# Fitting a minibinder to a hydrogenase maturation protease

The binder covers a surface of the hydrogenase maturation protease where hydrophobic side chains project from helices, beside loops that offer exposed backbone and polar groups. Against it, the 72-residue minibinder sets a four-stranded sheet and a helix. All structures and binding effects described here are computed predictions rather than measurements.

Target sequence: MSSPTALSKPVLVVCIGNALIADDGVGVAIFERLSALALPAHVEVKRVGVAGLALLDEMNGEDTLIVVDAVRLGAAPGTIHVLEWDELPEREGRPVSVHGIGVQQVVELGRCLYPERTPRHVVLVGVEGTCFNRLGEGLSAEVEEAVEGAKNAVLDCARRSAG

Starting binder: PRSGIFTAFEDDRFLITVKYEFNEDLNLYVYMEILIDKWTGKEFIIAYDLYTEEELKEVLKELEVIIEKMRQ

Structure prediction before any mutation:
Amino acid sequence: MSSPTALSKPVLVVCIGNALIADDGVGVAIFERLSALALPAHVEVKRVGVAGLALLDEMNGEDTLIVVDAVRLGAAPGTIHVLEWDELPEREGRPVSVHGIGVQQVVELGRCLYPERTPRHVVLVGVEGTCFNRLGEGLSAEVEEAVEGAKNAVLDCARRSAG
Amino acid sequence: PRSGIFTAFEDDRFLITVKYEFNEDLNLYVYMEILIDKWTGKEFIIAYDLYTEEELKEVLKELEVIIEKMRQ
């Protein structure tokens, strides 16, 4: 039954991060929460380690891309940011996500190589982290407490994009 | 520990190189994907991560599928 799905604008959620590296694992934690849900048919959730070619391959004509990642923007740890991608050029020279500018360049690459597959609307749902370089450590308490709220922010973004 | 470097994609404009190397201090592989826009000469790291050996094997296996699609 494709008719109900065809009425909604497709949304791709990409959760980025590495569970082995402290707060860099927040995207994985959010992915696990989202994957346990019965998501609307127009919403697809994927996990990638870091953007790159895997992200390029995952984009398949969705209208909206929601990127979920750890960020370092100077707010208190566990702060949840929801940022429109169009606003990011004003922050040139300062990375928004811990993984840097790679996601932005992959989206730009997709717009050049595969314009029909690349979403026009991109949103970052970022969780402020404190530790990104310690092996074997789980999320900090503040970041762990933020996981549920970040999951809800992703769902809110996905629902708004459907309409 | 092993290392590798190879071209994942190249056309008249873009060159994408994949590089990985075992880091003994971290006991992990450092993995990178590098995009060069040949028209501007600008270079960008589009993927950077740390992987266990098992994770790297899975990433490289998935990457082979992606590269083959891009060549079609």

At the outset, the binder's sheet and helix converge on target Leu53, while its fourth strand runs past target Gly49, Val50 and Gly52. Substitutions always refer to the binder. Each trial modifies the template, the best design so far, and is compared with it.

## Trial 1

In the p.Phe14Val, p.Ile46Val and p.Ile66Val variant, predicted recognition of the target is far poorer. On strand 2, binder Phe14 covers target Leu109, Cys112 and Leu113, whereas valine reaches only Leu109. On strand 4, binder position 46 loses its backbone hydrogen bond with target Gly52 and its close fit against Gly52 and Val106. The binder's helical Val66 keeps the old contacts.

The pose also shifts, perhaps because the smaller side chains underfill the interface, but no single substitution can be blamed. The starting design remains the template.

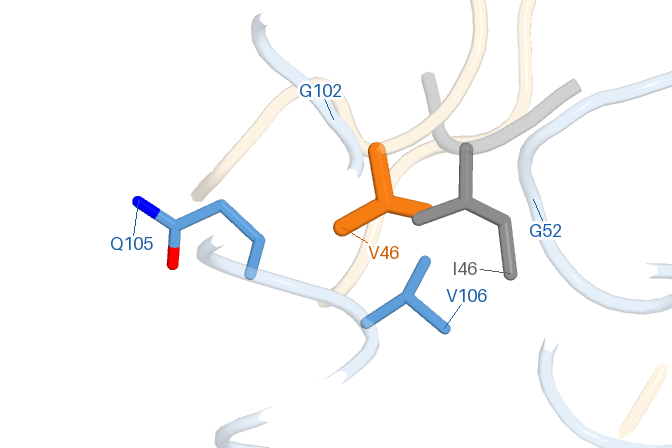
The p.Ile46Val site with target Gly52, Gly102, Gln105 and Val106; close-ups show the old side chain in gray, the new in orange and target residues in blue. Dashes in these pictures mark polar contacts in a single prediction; only those that persist from model to model count as bonds in the text.

## Trial 2

For p.Asp49Ser, predicted binding to the target is higher. On strand 4, binder Asp49 hydrogen-bonds to target Asn18 and rests against Gly49; serine only grazes target Gly49, Val50 and His99. Contacts appear elsewhere, however: binder Leu26 and Leu50 meet target Asn133, and binder Leu28 meets target Ile21.

Removing a negative charge near target Asp24 may let this end of the sheet settle, outweighing the lost hydrogen bond. Ser49 enters the template.

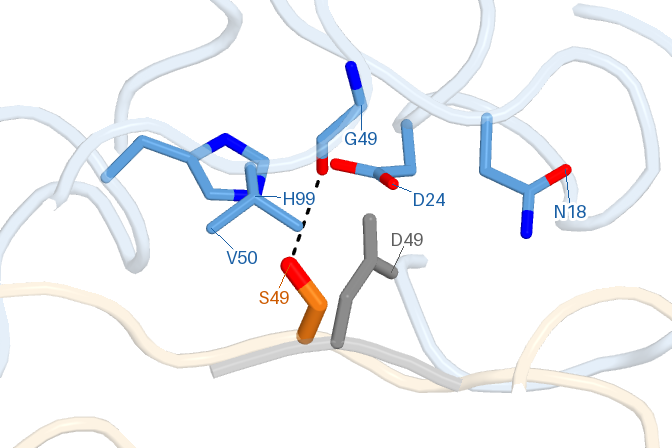
The p.Asp49Ser site with target Asn18, Asp24, Gly49, Val50 and His99.

## Trial 3

Following p.Phe9Ala, p.Leu63Arg and p.Met70Ile, modelled binding is greatly reduced. Alanine on strand 1 cannot reach target Leu113 as the phenylalanine does, and binder Phe14 lets go of that residue too. In the binder helix, Arg63 still lies against target Leu53, but Ile70 only brushes it.

A new contact between binder Ile16 and target Leu109 does not compensate. Thinner hydrophobic cover is a plausible joint cause, and the template is kept.

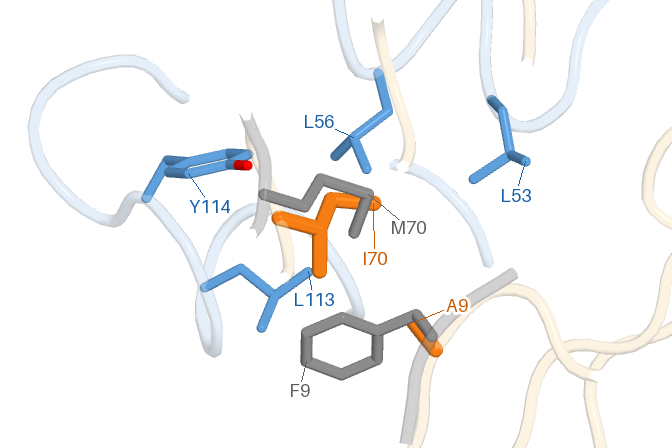
The p.Met70Ile and p.Phe9Ala sites with target Leu53, Leu56, Leu113 and Tyr114.

## Trial 4

If p.Leu28Phe, p.Phe44Leu and p.Leu50Phe are tested together, they are expected to come out behind the template. Binder Leu28, on strand 3, and Leu50, on strand 4, both touch target Ile21, and neither phenylalanine does. Binder positions 26 and 50 also lose target Asn133, while binder Leu44 preserves the contact with target Gln105.

The rigid rings may fit these loops less well than leucines, although the substitutions are not separated here. None is retained.

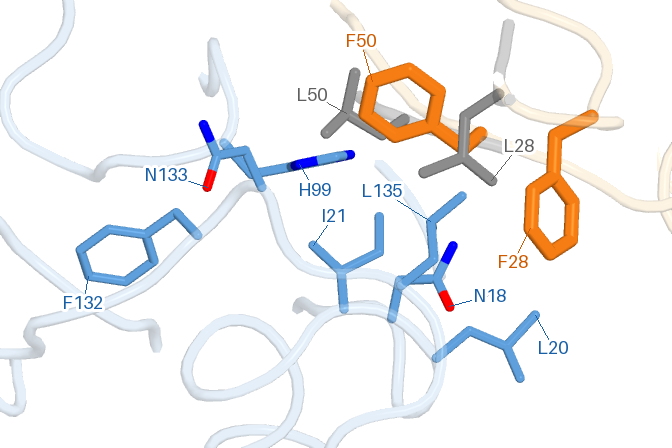
The p.Leu50Phe and p.Leu28Phe sites with target residues including Asn18, Ile21, Asn133 and Leu135.

## Trial 5

The p.Leu50Ile variant is predicted to engage the target about as strongly as the template does. Isoleucine keeps the backbone hydrogen bond to target Asn18 and the contact with Ile21, but gives up Asn133. Binder Leu26, Leu28 and Glu55 also lose their respective links to target Asn133, Ile21 and Asn18.

The contacts do not explain why these losses cost so little. The template keeps Leu50.

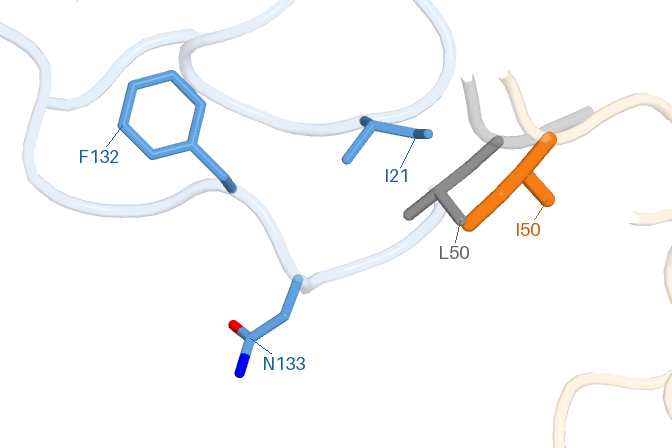
The p.Leu50Ile site with target Ile21, Phe132 and Asn133.

## Trial 6

After p.Leu28Phe, p.Ala47Asn and p.Leu50Gln, the binder is expected to lose affinity relative to the template. Binder Gln50 adds a hydrogen bond to the backbone of target Phe132, and binder Asn47 presses more closely on target Ala51 than alanine does. Yet target Ile21 loses binder positions 28 and 50, and target Asn133 loses positions 26 and 50.

The resemblance to trial 4 suggests that this packing is worth more than the new polar contact. The template is unchanged.

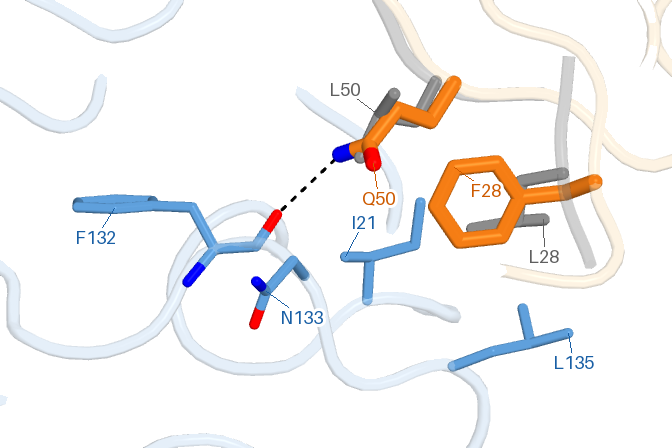
The p.Leu50Gln and p.Leu28Phe sites with target Ile21, Phe132, Asn133 and Leu135.

## Trial 7

In the p.Ile66Tyr variant, computed recognition of the target is poorer. From the binder helix, Ile66 nestles against target Leu53, Ala54 and Asp57. Tyrosine keeps the latter two but misses Leu53, while binder Leu35 picks up target Leu109.

A long, flat ring probably cannot fill the space beside target Leu53 as a compact, branched side chain does. Ile66 stays in the template.

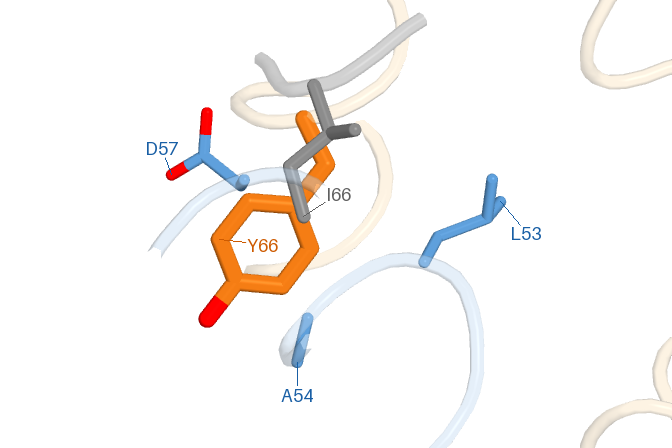
The p.Ile66Tyr site with target Leu53, Ala54 and Asp57.

## Trial 8

For p.Glu33Asp, predicted binding is lower. Binder Glu33, on strand 3, both hydrogen-bonds to the backbone of target Leu53 and lies against that residue. Aspartate bonds to the backbone of target Gly52 and Leu53 but loses the packing, and binder Ile46 no longer sits snugly on target Gly52.

Since the charge is conserved, glutamate's extra methylene probably provides better spacing. The template retains Glu33.

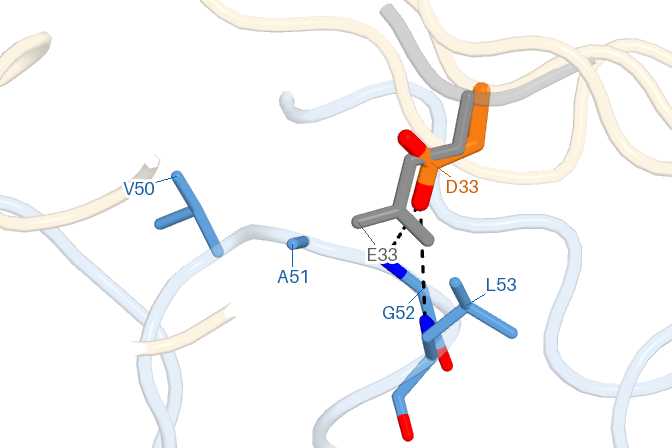
The p.Glu33Asp site with target Val50, Ala51, Gly52 and Leu53.

## Trial 9

Following p.Ala8Trp, p.Leu26Ser and p.Glu33Met, predicted binding is sharply reduced. In the template, Ala8 on strand 1 skims target Leu53, loop residue Leu26 touches target Asn133, and Glu33 bonds to the target backbone.

The variant cannot be placed reliably, so its contacts are unknown. Methionine lacks the hydrogen-bonding carboxylate, tryptophan could crowd the interface and serine offers less packing surface, but these remain conjectures. All three are discarded.

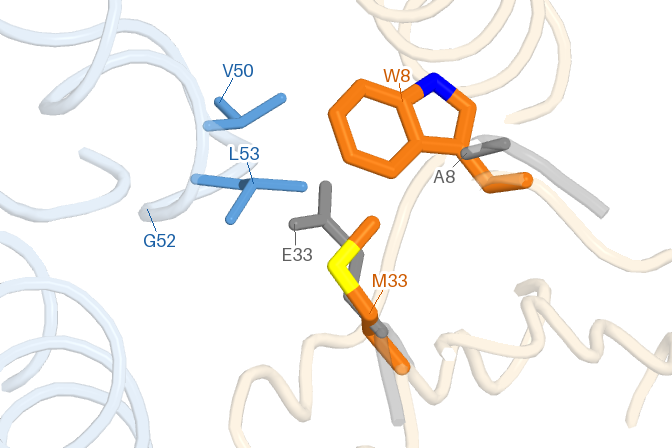
The p.Glu33Met and p.Ala8Trp sites with target Val50, Gly52 and Leu53.

## Trial 10

If p.Phe44Tyr and p.Val59Ile are tested together, they are expected to come out ahead of the template. On strand 4, binder Tyr44 leans on target Gln105 just as phenylalanine does. In the binder helix, Val59 touches target Val50, whereas Ile59 finds no consistent partner.

These contacts do not account for the gain. Tyrosine's hydroxyl may suit polar surroundings, and isoleucine generally favors a helix more than valine does, but neither effect is isolated. Both substitutions join the template.

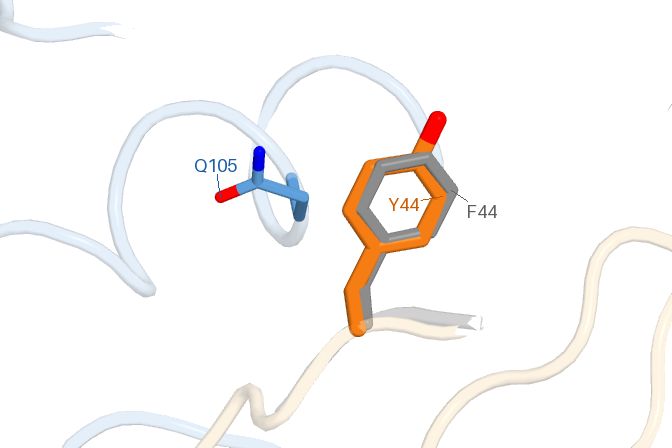
The p.Phe44Tyr site with target Gln105.

## Trial 11

The p.Glu62Ser variant is modelled as engaging the target about as strongly as the template. Neither side chain makes lasting contact from this helix position. Binder Glu62 lies near target Glu58 in the starting design, but any repulsion between them appears unimportant in the current template, which keeps the glutamate.

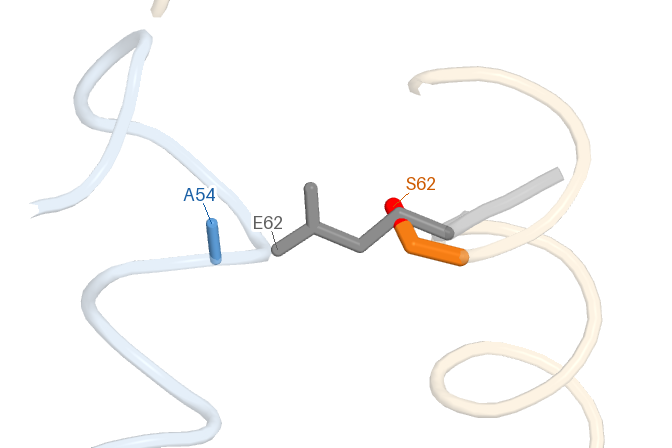
The p.Glu62Ser site with target Ala54.

## Trial 12

After p.Ser49Arg, the binder is expected to show roughly the template's affinity. Binder Ser49 now rests on target Val50, whereas arginine reaches target Asp24 and Asp69 to form salt bridges. Binder Ile45, Ile46 and Ile59 also gain contacts with target Arg91, Gln105 and Val50, respectively.

The cost of stripping water from charges and immobilizing a long side chain may cancel these gains. Taken with trial 2, this suggests that avoiding an acid here matters more than supplying a base. Ser49 remains in the template.

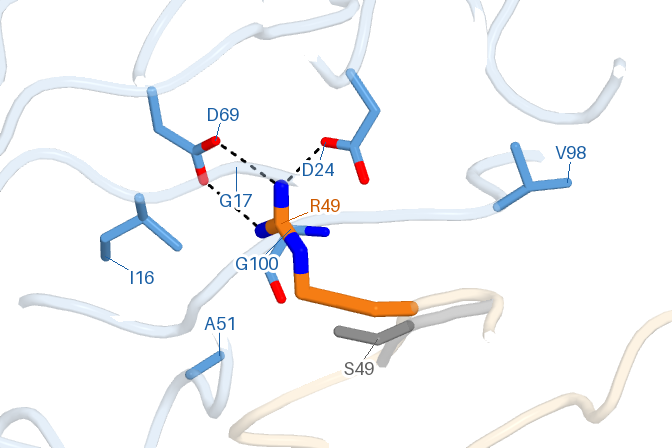
The p.Ser49Arg site with target residues including Asp24, Ala51 and Asp69.

## Trial 13

In the p.Ile66Val variant, predicted recognition of the target is poorer. Valine, one carbon smaller, still reaches target Leu53 and Asp57 from the binder helix but loses target Ala54.

With tyrosine also falling behind, the position seems to need isoleucine's particular size and shape. The template is left as it is.

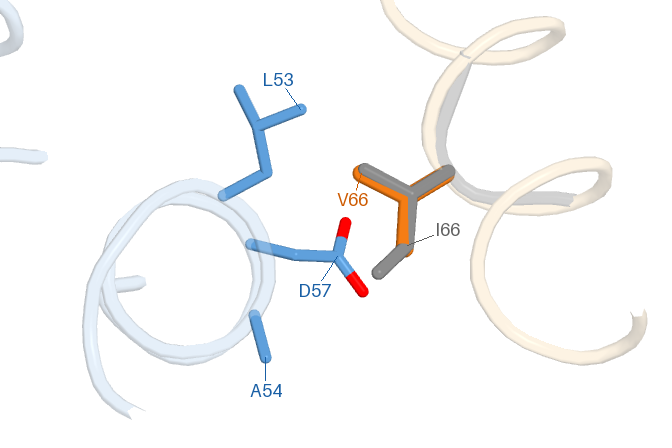
The p.Ile66Val site with target Leu53, Ala54 and Asp57.

## Trial 14

For p.Ala47Gly, p.Tyr51Val and p.Glu55Gln together, computed binding is higher. On strand 4, binder Gly47 skims target Val50, Ala51 and Gly52 as alanine does. Binder Val51 keeps a light touch on target Asn18 but drops tyrosine's glancing contacts with Gly49 and Val50. In the helix, binder Gln55 preserves the hydrogen bond to target Asn18 while leaving Leu20.

Binder Tyr48 newly meets target His99. Less bulk and less negative charge may help the strand settle, though the credit cannot be divided. All three substitutions are carried forward.

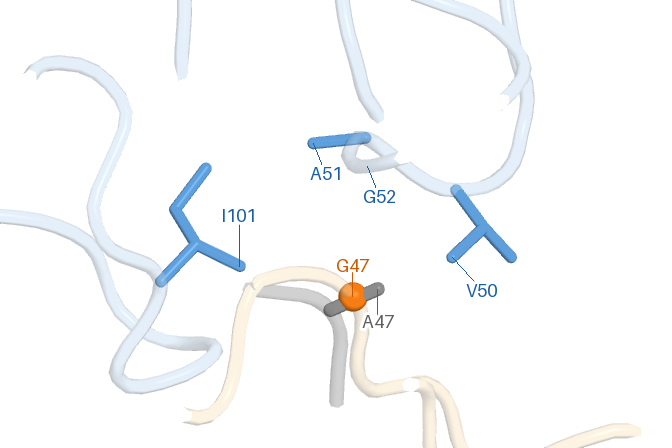
The p.Ala47Gly site with target Val50, Ala51, Gly52 and Ile101.

## Trial 15

Following p.Ile16Val, p.Glu33Arg and p.Lys42Ile, modelled binding is severely reduced. In the template, Ile16 on strand 2 and Glu33 both engage target Leu53, and Lys42 on strand 4 forms a salt bridge with target Glu92.

No trustworthy arrangement emerges for the variant. Arginine's side chain cannot accept a backbone hydrogen bond as glutamate's can, and isoleucine cannot form a salt bridge, so several losses may combine. The template stands.

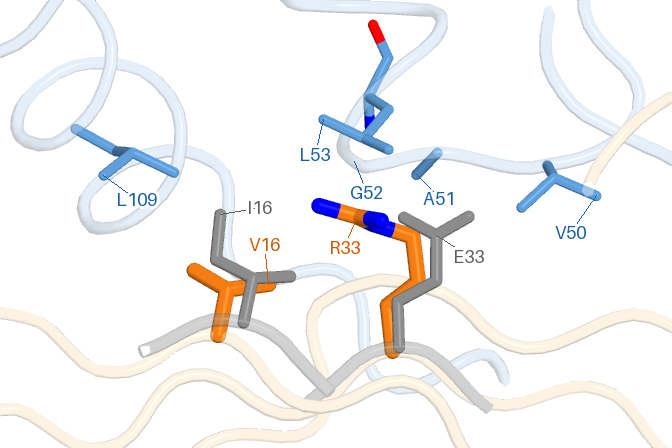
The p.Glu33Arg and p.Ile16Val sites with target Val50, Ala51, Gly52, Leu53 and Leu109.

## Trial 16

If p.Tyr48Leu is tested, it is predicted to come out about level with the template. The tyrosine ring on strand 4 lies against target His99, while leucine only brushes target Val50, Ser97 and His99. A backbone hydrogen bond appears between binder Glu43 and target Gly93.

That bond may compensate, or the ring contact may contribute little. The template keeps Tyr48.

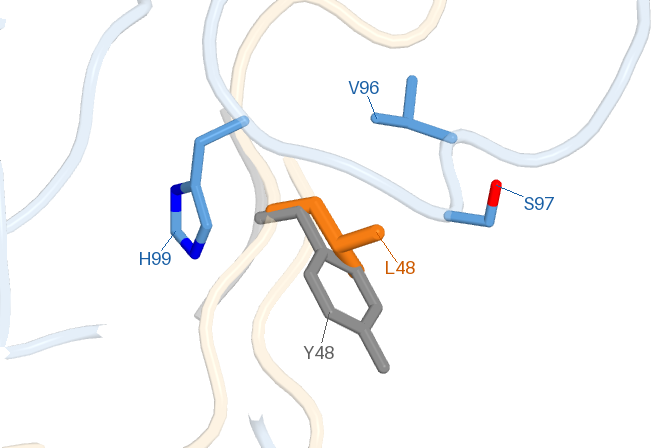
The p.Tyr48Leu site with target Val96, Ser97 and His99.

## Trial 17

The p.Gly47Ala variant is computed to engage the target about as strongly as the template does. Restoring the methyl group leaves only light contact with target Ala51 and Gly52, and binder Tyr48 parts from target His99.

This reversal suggests that the gain in trial 14 requires neither the glycine nor that ring contact. Gly47 nevertheless stays in the template.

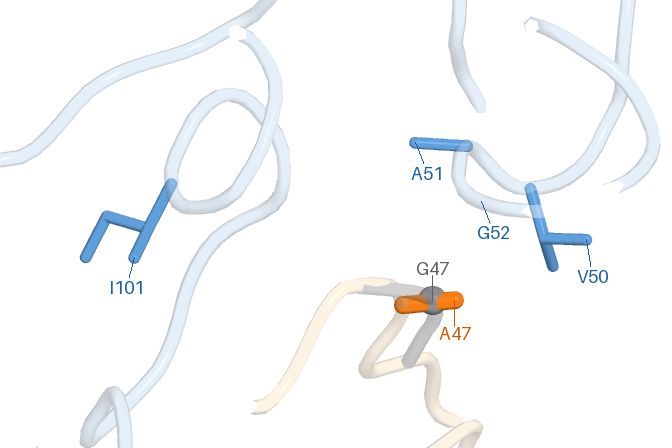
The p.Gly47Ala site with target Val50, Ala51, Gly52 and Ile101.

## Trial 18

After p.Phe14Glu, p.Leu35Ile and p.Gln55Arg, the binder is expected to show a large loss in affinity. Binder Phe14 covers target Leu109 and Cys112, but glutamate scarcely reaches Leu109. Binder Arg55 loses the hydrogen bond to target Asn18, and binder Lys42 and Tyr48 separate from target Glu92 and His99.

On strand 3, binder Ile35 fits more closely against target Leu109, without rescuing the variant. A charge facing a hydrophobic patch is a likely contributor, though it is not tested alone. None of these substitutions is adopted.

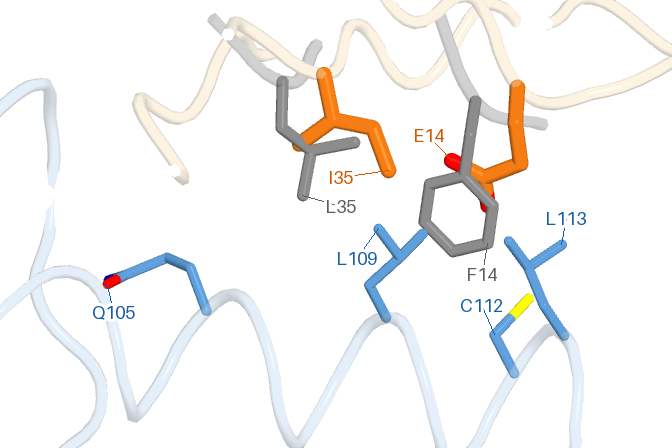
The p.Phe14Glu and p.Leu35Ile sites with target Gln105, Leu109, Cys112 and Leu113.

## The resulting design

The best design overall comes from trial 14 and carries p.Phe44Tyr, p.Ala47Gly, p.Asp49Ser, p.Tyr51Val, p.Glu55Gln and p.Val59Ile. It is predicted to bind far better than the starting design, and its interface is modelled with confidence.

Final binder: PRSGIFTAFEDDRFLITVKYEFNEDLNLYVYMEILIDKWTGKEYIIGYSLVTEEQLKEILKELEVIIEKMRQ

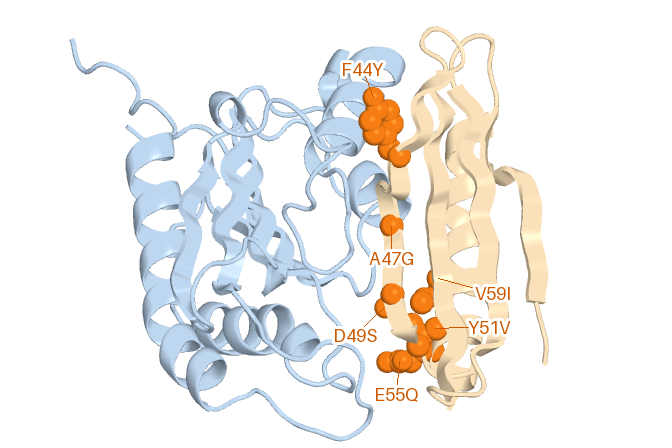
The whole final complex, with the target in pale blue, the binder in pale orange and side chains that differ from the start as orange spheres.

## What this target wants from a binder

The predictions favor a close hydrophobic enclosure of target Leu53, supplied by binder Ile16, Leu63, Ile66 and Met70, with Glu33 bonding to its backbone. Single substitutions give the clearest evidence: isoleucine outperforms valine and tyrosine at binder position 66, and glutamate outperforms aspartate at 33. Combined substitutions suggest keeping binder Phe9 and Phe14 over target Leu109, Cys112 and Leu113, and aliphatic side chains at binder positions 28 and 50 beside target Ile21 and Asn133.

Strand 4 attaches through its backbone, with binder Ile45, Ile46 and Leu50 bonding to target Gly102, Gly52 and Asn18, respectively. Binder Lys42 and Lys69 pair with target Glu92 and Asp57. Binder Tyr44 with Ile59, and Val51 with Gln55, are favored only as parts of groups, while positions 47, 48 and 62 tolerate the single changes tried.

The predictions disfavor aspartate at binder position 49, where serine and arginine do about equally well. They also argue against shrinking or charging the binder's aromatic contacts at 9 and 14, and against trading well-fitted packing for an extra hydrogen bond.